An aspartate on a beta strand, flanked by hydrophobic side chains, marks this site on a polymerase nucleotidyl transferase domain-containing protein from Candidatus Gottesmanbacteria. Every structure and binding outcome here is a computer prediction, not a laboratory measurement.

Target sequence: MRDIQEEAKLLAAKIVNYCRPQKIILFGSVARNEKDNDSDIDFLIVKESEKKRPFRIKEVFEALRGVERNYPLDVIVYTPSELEKRLFLGDYFIKRILTEGKVIYGQE

Starting binder, a 64-residue minibinder: SIEEDLEEVYKFFKEKSEENRRIAGNPNHKAPNSEAYYQAAEFLLKVLKKHGVSDEEFDAAFDI

Co-folded model of the target and the binder:
Amino acid sequence: MRDIQEEAKLLAAKIVNYCRPQKIILFGSVARNEKDNDSDIDFLIVKESEKKRPFRIKEVFEALRGVERNYPLDVIVYTPSELEKRLFLGDYFIKRILTEGKVIYGQE
Amino acid sequence: SIEEDLEEVYKFFKEKSEENRRIAGNPNHKAPNSEAYYQAAEFLLKVLKKHGVSDEEFDAAFDI
Repeated sequence: MRDIQEEAKLLAAKIVNYCRPQKIILFGSVARNEKDNDSDIDFLIVKESEKKRPFRIKEVFEALRGVERNYPLDVIVYTPSELEKRLFLGDYFIKRILTEGKVIYGQE
Repeated sequence: SIEEDLEEVYKFFKEKSEENRRIAGNPNHKAPNSEAYYQAAEFLLKVLKKHGVSDEEFDAAFDI
């Protein structure tokens, strides 16, 4: 059975091939190296999109259709400009993701 | 339509929350963003039935 780090890499690869995002950031307890059997995989995905945010997330799960998962998955999708705007406005949650998170696809 | 979009969002994110609970083996498991999305959709569907929902209200509800 693959561990959570291996699964995060597998899912990220599927997402990249389907959606072609600019960046995928793994965050949350997994990124903080908190050993917990109840840990979720948490992704912040940076991707240009004309879709409203819920439908961007739906598209990500479409990339994973048929993939058997061993860990819960939660996903956030922002465009590059939305991410930049939140950082400019001092969004603590986004700042924490960028500080604690691990870029698993795309340029740091 | 906004109503069709809200129904789709509600159904989809509720299903993903249930799927995550099954994978976790924990009926009380909550993935925060999936939970927030279907709850926001459920709330706006109630508002829509009373007086409609604008595109701005839609966007604000999912600015999470």

The aspartate is the target's Asp74, and the binder's second helix begins against it. The first helix lies along the target's Phe55, Lys58 and Phe61, while the third helix and tail reach its Lys52, Arg53 and Arg86. Each variant makes one or more swaps in the parent, the best binder so far.

True or false: Ala24Val + Asp63Glu weakens predicted binding? True, and by a wide margin. In the parent, first-helix Ala24 grazes the target's Pro72, and Asp63 in the tail forms salt bridges with the target's Arg53 and Arg86. The variant cannot be placed reliably on the target. Either branched valine or longer glutamate could be responsible, and both are dropped.

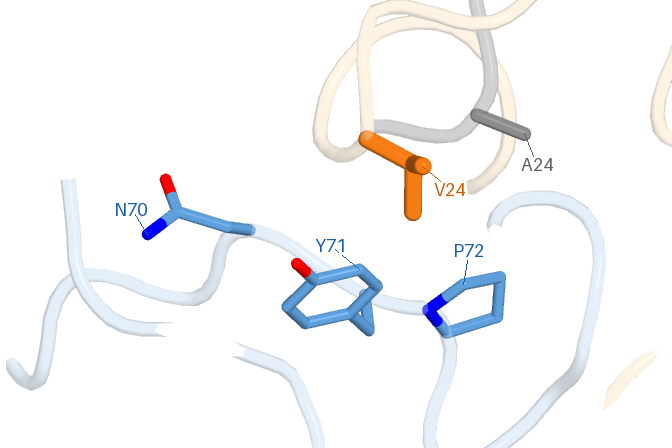
Ala24Val near the target's Asn70, Tyr71 and Pro72, with the old side chain gray, the new one orange and target residues blue. Throughout, dashed lines are the polar contacts of just the one model drawn; only those that persist from model to model count as bonds in the text.

Does Gln39Glu damage modelled binding? It doesn't; binding improves greatly, and this becomes the parent. Neither side chain at this second-helix position touches the target steadily, although the backbone of the binder's Ile64 gains a hydrogen bond to the target's Arg86. Extra negative charge may suit a site rich in lysine and arginine, but the contacts leave the gain largely unexplained.

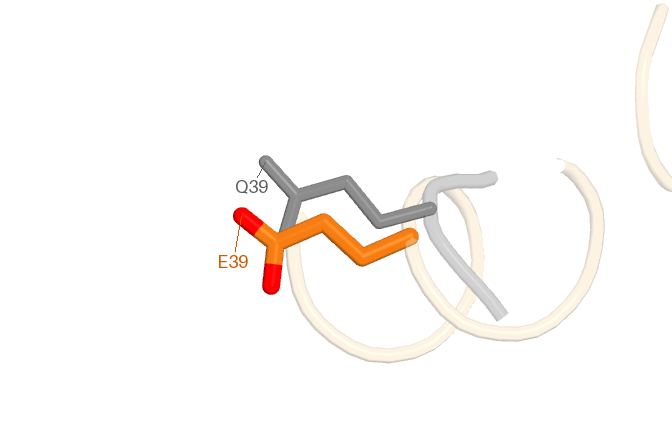
Gln39Glu, with no target residue close enough to show.

Is Glu8Thr + Asn33Phe expected to increase affinity? Yes, an increase is expected, and both swaps are kept. In the first helix, Thr8 still rests against the target's Phe55 and Lys58 but gives up the salt bridge to Lys58. In the second, Phe33 trades asparagine's hydrogen bond with the target's Val75 backbone for new packing against its Phe27 and Phe93, while keeping hold of Asp74 and Ile76. An aromatic ring plausibly suits this greasy patch, though the swaps are tested together.

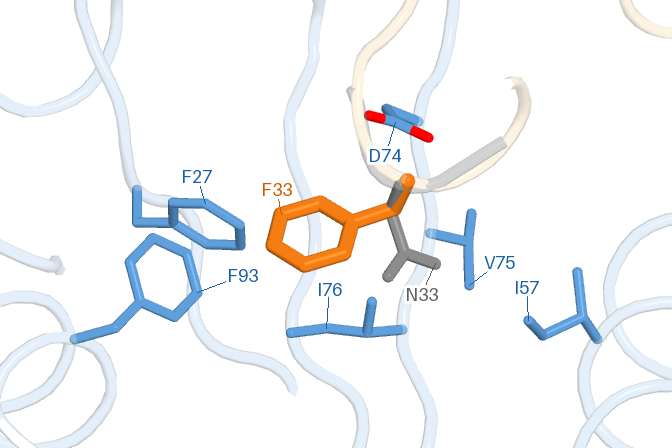
Asn33Phe among the target's Phe27, Asp74, Val75, Ile76 and Phe93.

What does Ser34His + Phe58Asp do to predicted affinity? It lowers it sharply, so the parent stands. The binder's Ser34 hydrogen-bonds to the target's Asp74 through backbone and side chain, whereas histidine merely leans on Asp74 and Phe61. In the third helix, Phe58 covers the target's Lys52 and Pro54, but aspartate only brushes Lys52. The binder's Phe33 also leaves the target's Phe27. Lost bonds and lost packing may both contribute.

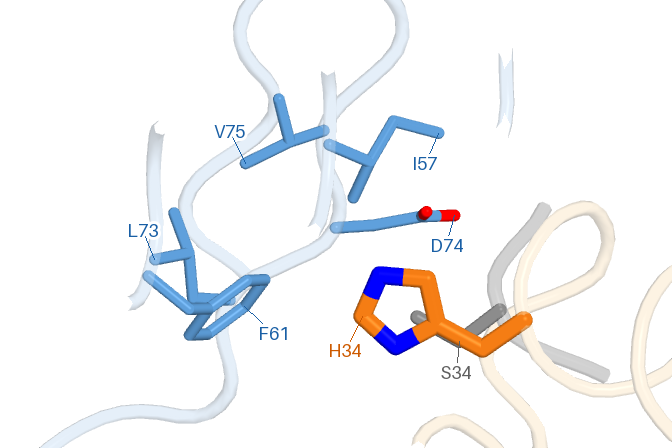
Ser34His beside the target's Phe61, Leu73 and Asp74.

True or false: His29Gly makes a weaker binder in the model? True, much weaker, and it is discarded. From the loop before the second helix, His29 hydrogen-bonds to the target's Asp40 and lies against its Pro72. Glycine has no side chain for either job, and it may also loosen the loop.

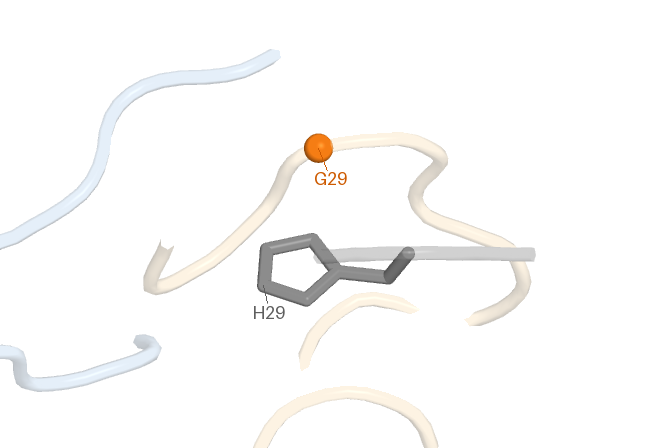
His29Gly, with the old binder overlaid on the new pose and no target residue in range.

Does Lys16Arg harm computed binding? It doesn't; binding is about the same, and the parent stays. Both first-helix side chains lie against the target's Phe61, and the binder's Phe12 picks up a contact with the target's Ile57. Either long, positively charged side chain seems able to cover that ring.

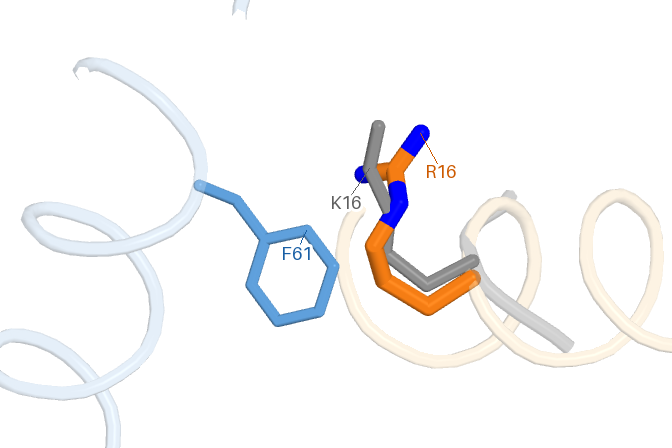
Lys16Arg against the target's Phe61.

Should we expect Pro32Asn to raise affinity? No; a large decrease is expected, and proline stays. The binder's Pro32 has only glancing contact with the target's Asp74, yet the variant finds no convincing binding position. Proline opens the second helix, where its rigid ring may set up the neighbouring residues that do the binding.

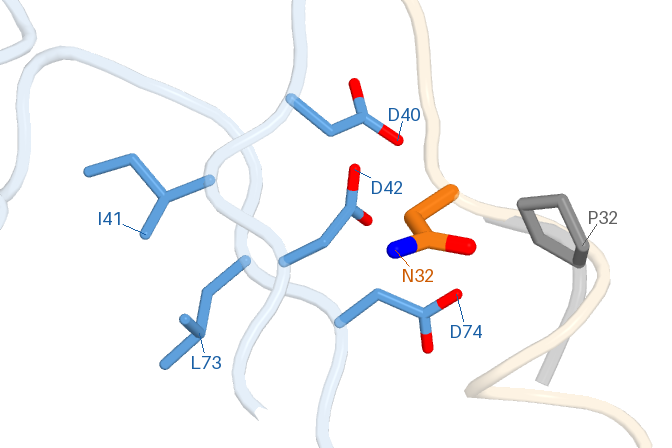
Pro32Asn, overlaid on the parent's pose, near the target's Asp40, Asp42 and Asp74.

How does Tyr37Glu + Ile64Val change modelled affinity? It falls steeply, and neither swap survives. Second-helix Tyr37 packs against the target's Arg53, Pro54 and Ile57; glutamate still touches the last two and forms a salt bridge with Arg53. Terminal Val64 contacts the target's Tyr78, Glu82 and Arg86 but lacks Ile64's backbone bond to Tyr78. Meanwhile, the binder's Asp63 loses its salt bridges and its Phe58 slips off the target's Pro54. The new charge pair apparently cannot repay these losses.

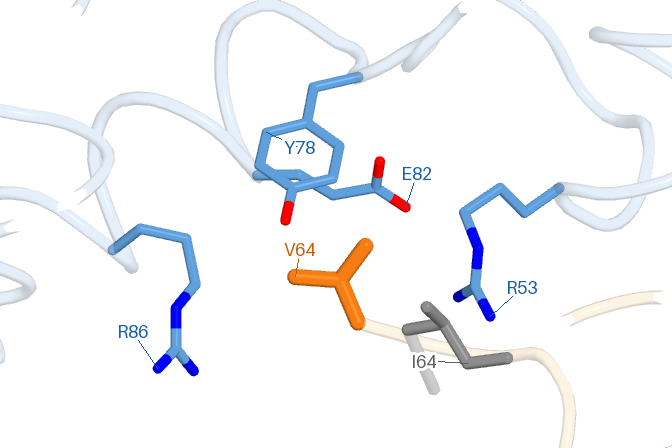
Ile64Val near the target's Arg53, Tyr78, Glu82 and Arg86, with the old binder overlaid on the new pose.

True or false: Asp59Pro reduces predicted binding? True, substantially, so it is set aside. The binder's Asp59 forms a salt bridge with the target's Lys52, while proline makes no lasting contact. Besides removing the charge, proline may strain the third helix, since it lacks a backbone hydrogen to donate.

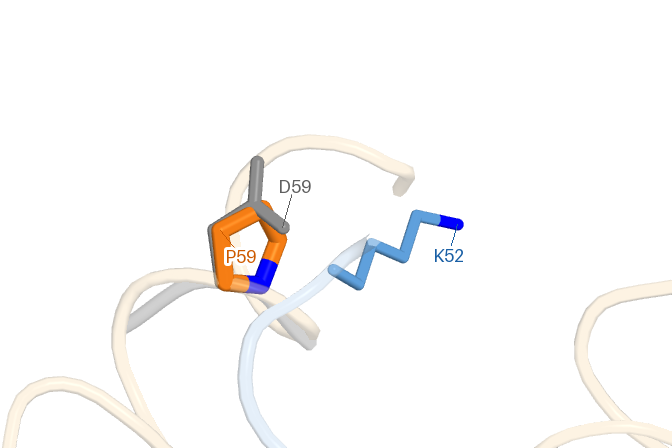
Asp59Pro near the target's Lys52.

Does Lys16Trp + Pro32Lys hurt binding in the model? It does; binding suffers badly, and the parent is retained. Trp16 fails to take over lysine's contact with the target's Phe61, and Lys32, like proline, only skims its Asp74. The binder's Thr8 and Phe33 also lose the target's Phe55 and Phe27, respectively. Removing proline is costly by itself in Pro32Asn, so tryptophan's share is unclear.

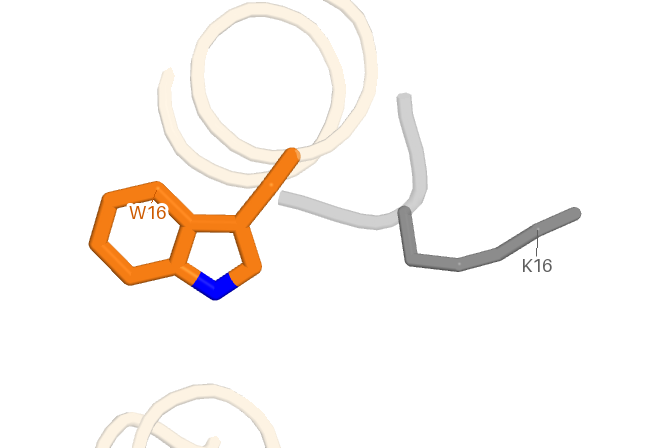
Lys16Trp, with the old binder overlaid on the new pose and no target residue nearby.

Is Pro32Gly + Phe33Arg expected to strengthen binding? No; a severe drop is expected, and both swaps are rejected. No dependable complex emerges. Flexible glycine replaces the binder's helix-opening proline, and charged arginine replaces the ring that meets the target's Phe27, Ile76 and Phe93. Either change might be enough.

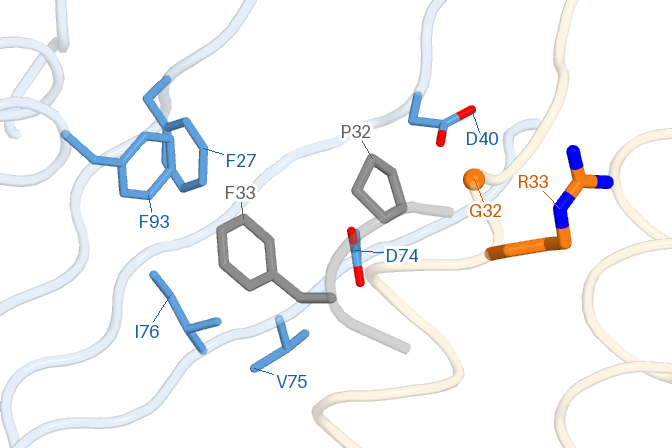
Pro32Gly + Phe33Arg, overlaid on the parent's pose, near the target's Phe27, Asp74, Ile76 and Phe93.

What does Ser34Thr + Tyr37Phe do to computed affinity? It raises it, giving a new parent. Thr34 keeps serine's hydrogen bonds to the target's Asp74. Phe37 retains tyrosine's packing on the target's Arg53, Pro54 and Ile57 and also reaches Ile76, although the binder's Asn20 loses its hydrogen bond to the target's Arg69. Keeping one hydroxyl where it bonds and shedding another beside hydrophobic residues may explain the gain, but neither swap is tested alone.

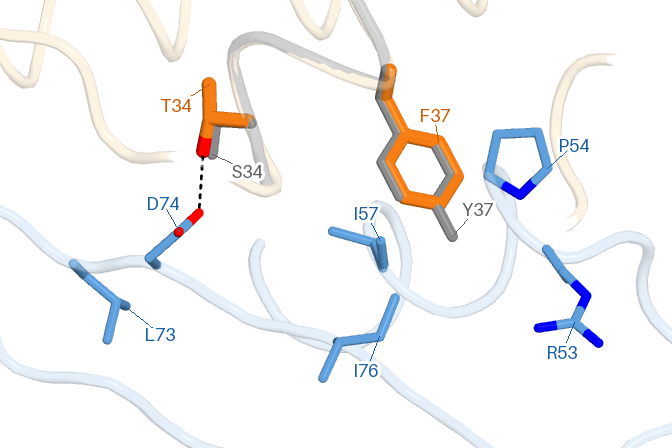
Ser34Thr + Tyr37Phe beside the target's Arg53, Pro54, Ile57, Asp74 and Ile76.

True or false: Glu19Leu weakens modelled binding? True, drastically, so glutamate remains. First-helix Glu19 forms a salt bridge with Arg69 in a target loop. Leucine cannot pair with that charge, and the variant has no trustworthy placement, which suggests that the bridge is an anchor.

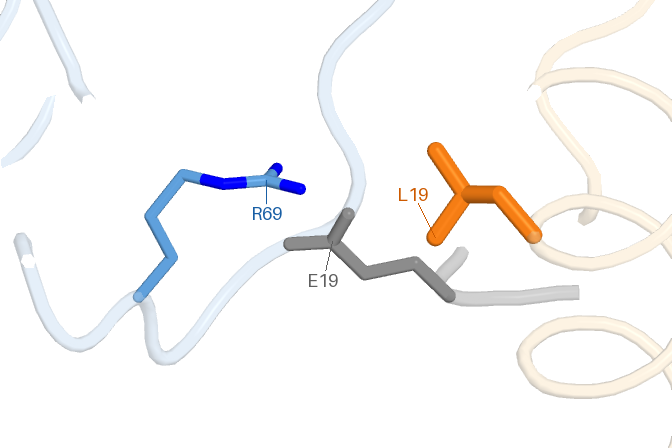
Glu19Leu, overlaid on the parent's pose, beside the target's Arg69.

Does Lys16Leu + Phe58Ile impair predicted binding? It does, heavily, and the parent is unchanged. The binder's Lys16 normally meets the target's Phe61, and its Phe58 meets the target's Lys52 and Pro54. With both replaced, the binding position becomes uncertain. Being hydrophobic seems insufficient at one or both positions, where reach and shape may matter.

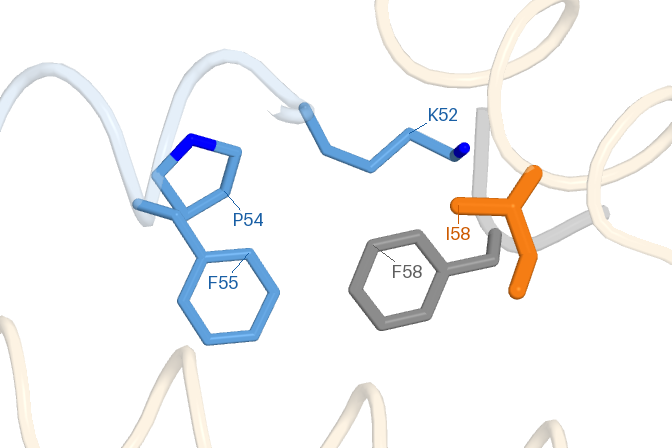
Phe58Ile near the target's Lys52, Pro54 and Phe55.

Is Phe12Asp + Thr34Tyr expected to improve affinity? No; a large loss is expected, and neither is carried forward. Again, no reliable complex forms. Aspartate removes a first-helix ring that lies on the target's Lys58 and Phe61, while tyrosine is probably too bulky to copy threonine's bonding to the target's Asp74. Their separate effects are unknown.

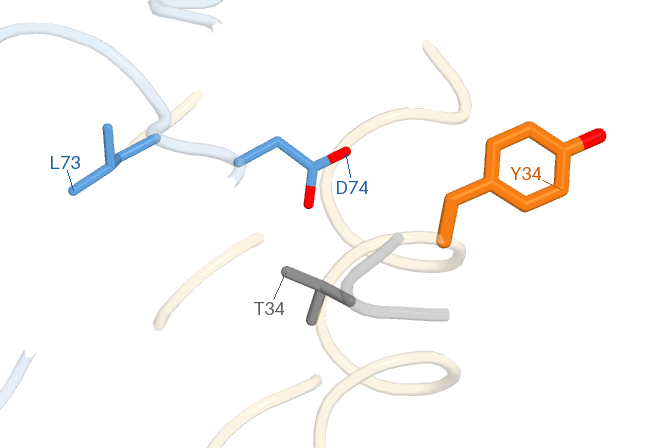
Thr34Tyr, overlaid on the parent's pose, by the target's Leu73 and Asp74.

What does Thr8Glu + Lys16Arg do to predicted affinity? Nothing meaningful; it holds steady, as does the parent. The binder's Glu8 restores the salt bridge to the target's Lys58, and Arg16 keeps contact with the target's Phe61. Since Lys16Arg alone is also neutral, that bridge seems to add little, hinting that Phe33 drives the earlier gain from Glu8Thr + Asn33Phe.

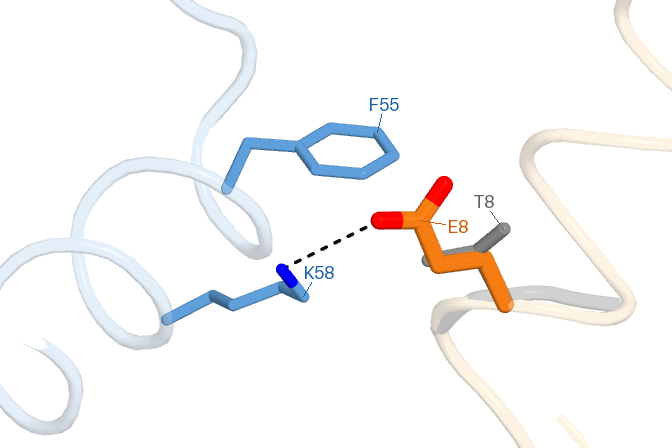
Thr8Glu beside the target's Phe55 and Lys58.

The best design overall carries Glu8Thr + Asn33Phe + Ser34Thr + Tyr37Phe + Gln39Glu. It is predicted to bind far better than the starting binder, with a confidently modelled interface.

Final sequence: SIEEDLETVYKFFKEKSEENRRIAGNPNHKAPFTEAFYEAAEFLLKVLKKHGVSDEEFDAAFDI

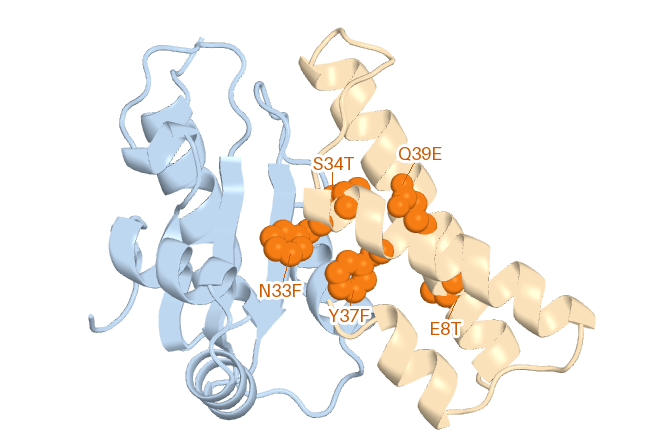
The final complex, with the target pale blue, the binder pale orange and side chains changed from the start as orange spheres.

For this target, the predictions favor a hydrophobic centre with polar anchors around it. Binder position 33 suits phenylalanine against the target's Phe27, Ile76 and Phe93, and position 37 suits it against the target's Pro54, Ile57 and Ile76. The best design also keeps its rings at 12 and 58. Position 34 appears to need a small hydroxyl side chain for the target's Asp74, with proline at 32 and, at 29, histidine for the target's Asp40.

The predictions also favor acidic binder residues at 19, 59 and probably 63, facing the target's Arg69, Lys52 and Arg53/Arg86 respectively, plus glutamate at 39 outside the interface. Binder position 8 accepts threonine or glutamate, and 16 accepts lysine or arginine. Avoid removing the anchors or Pro32, and be wary of bulk at 34 or of charges in place of the interface rings.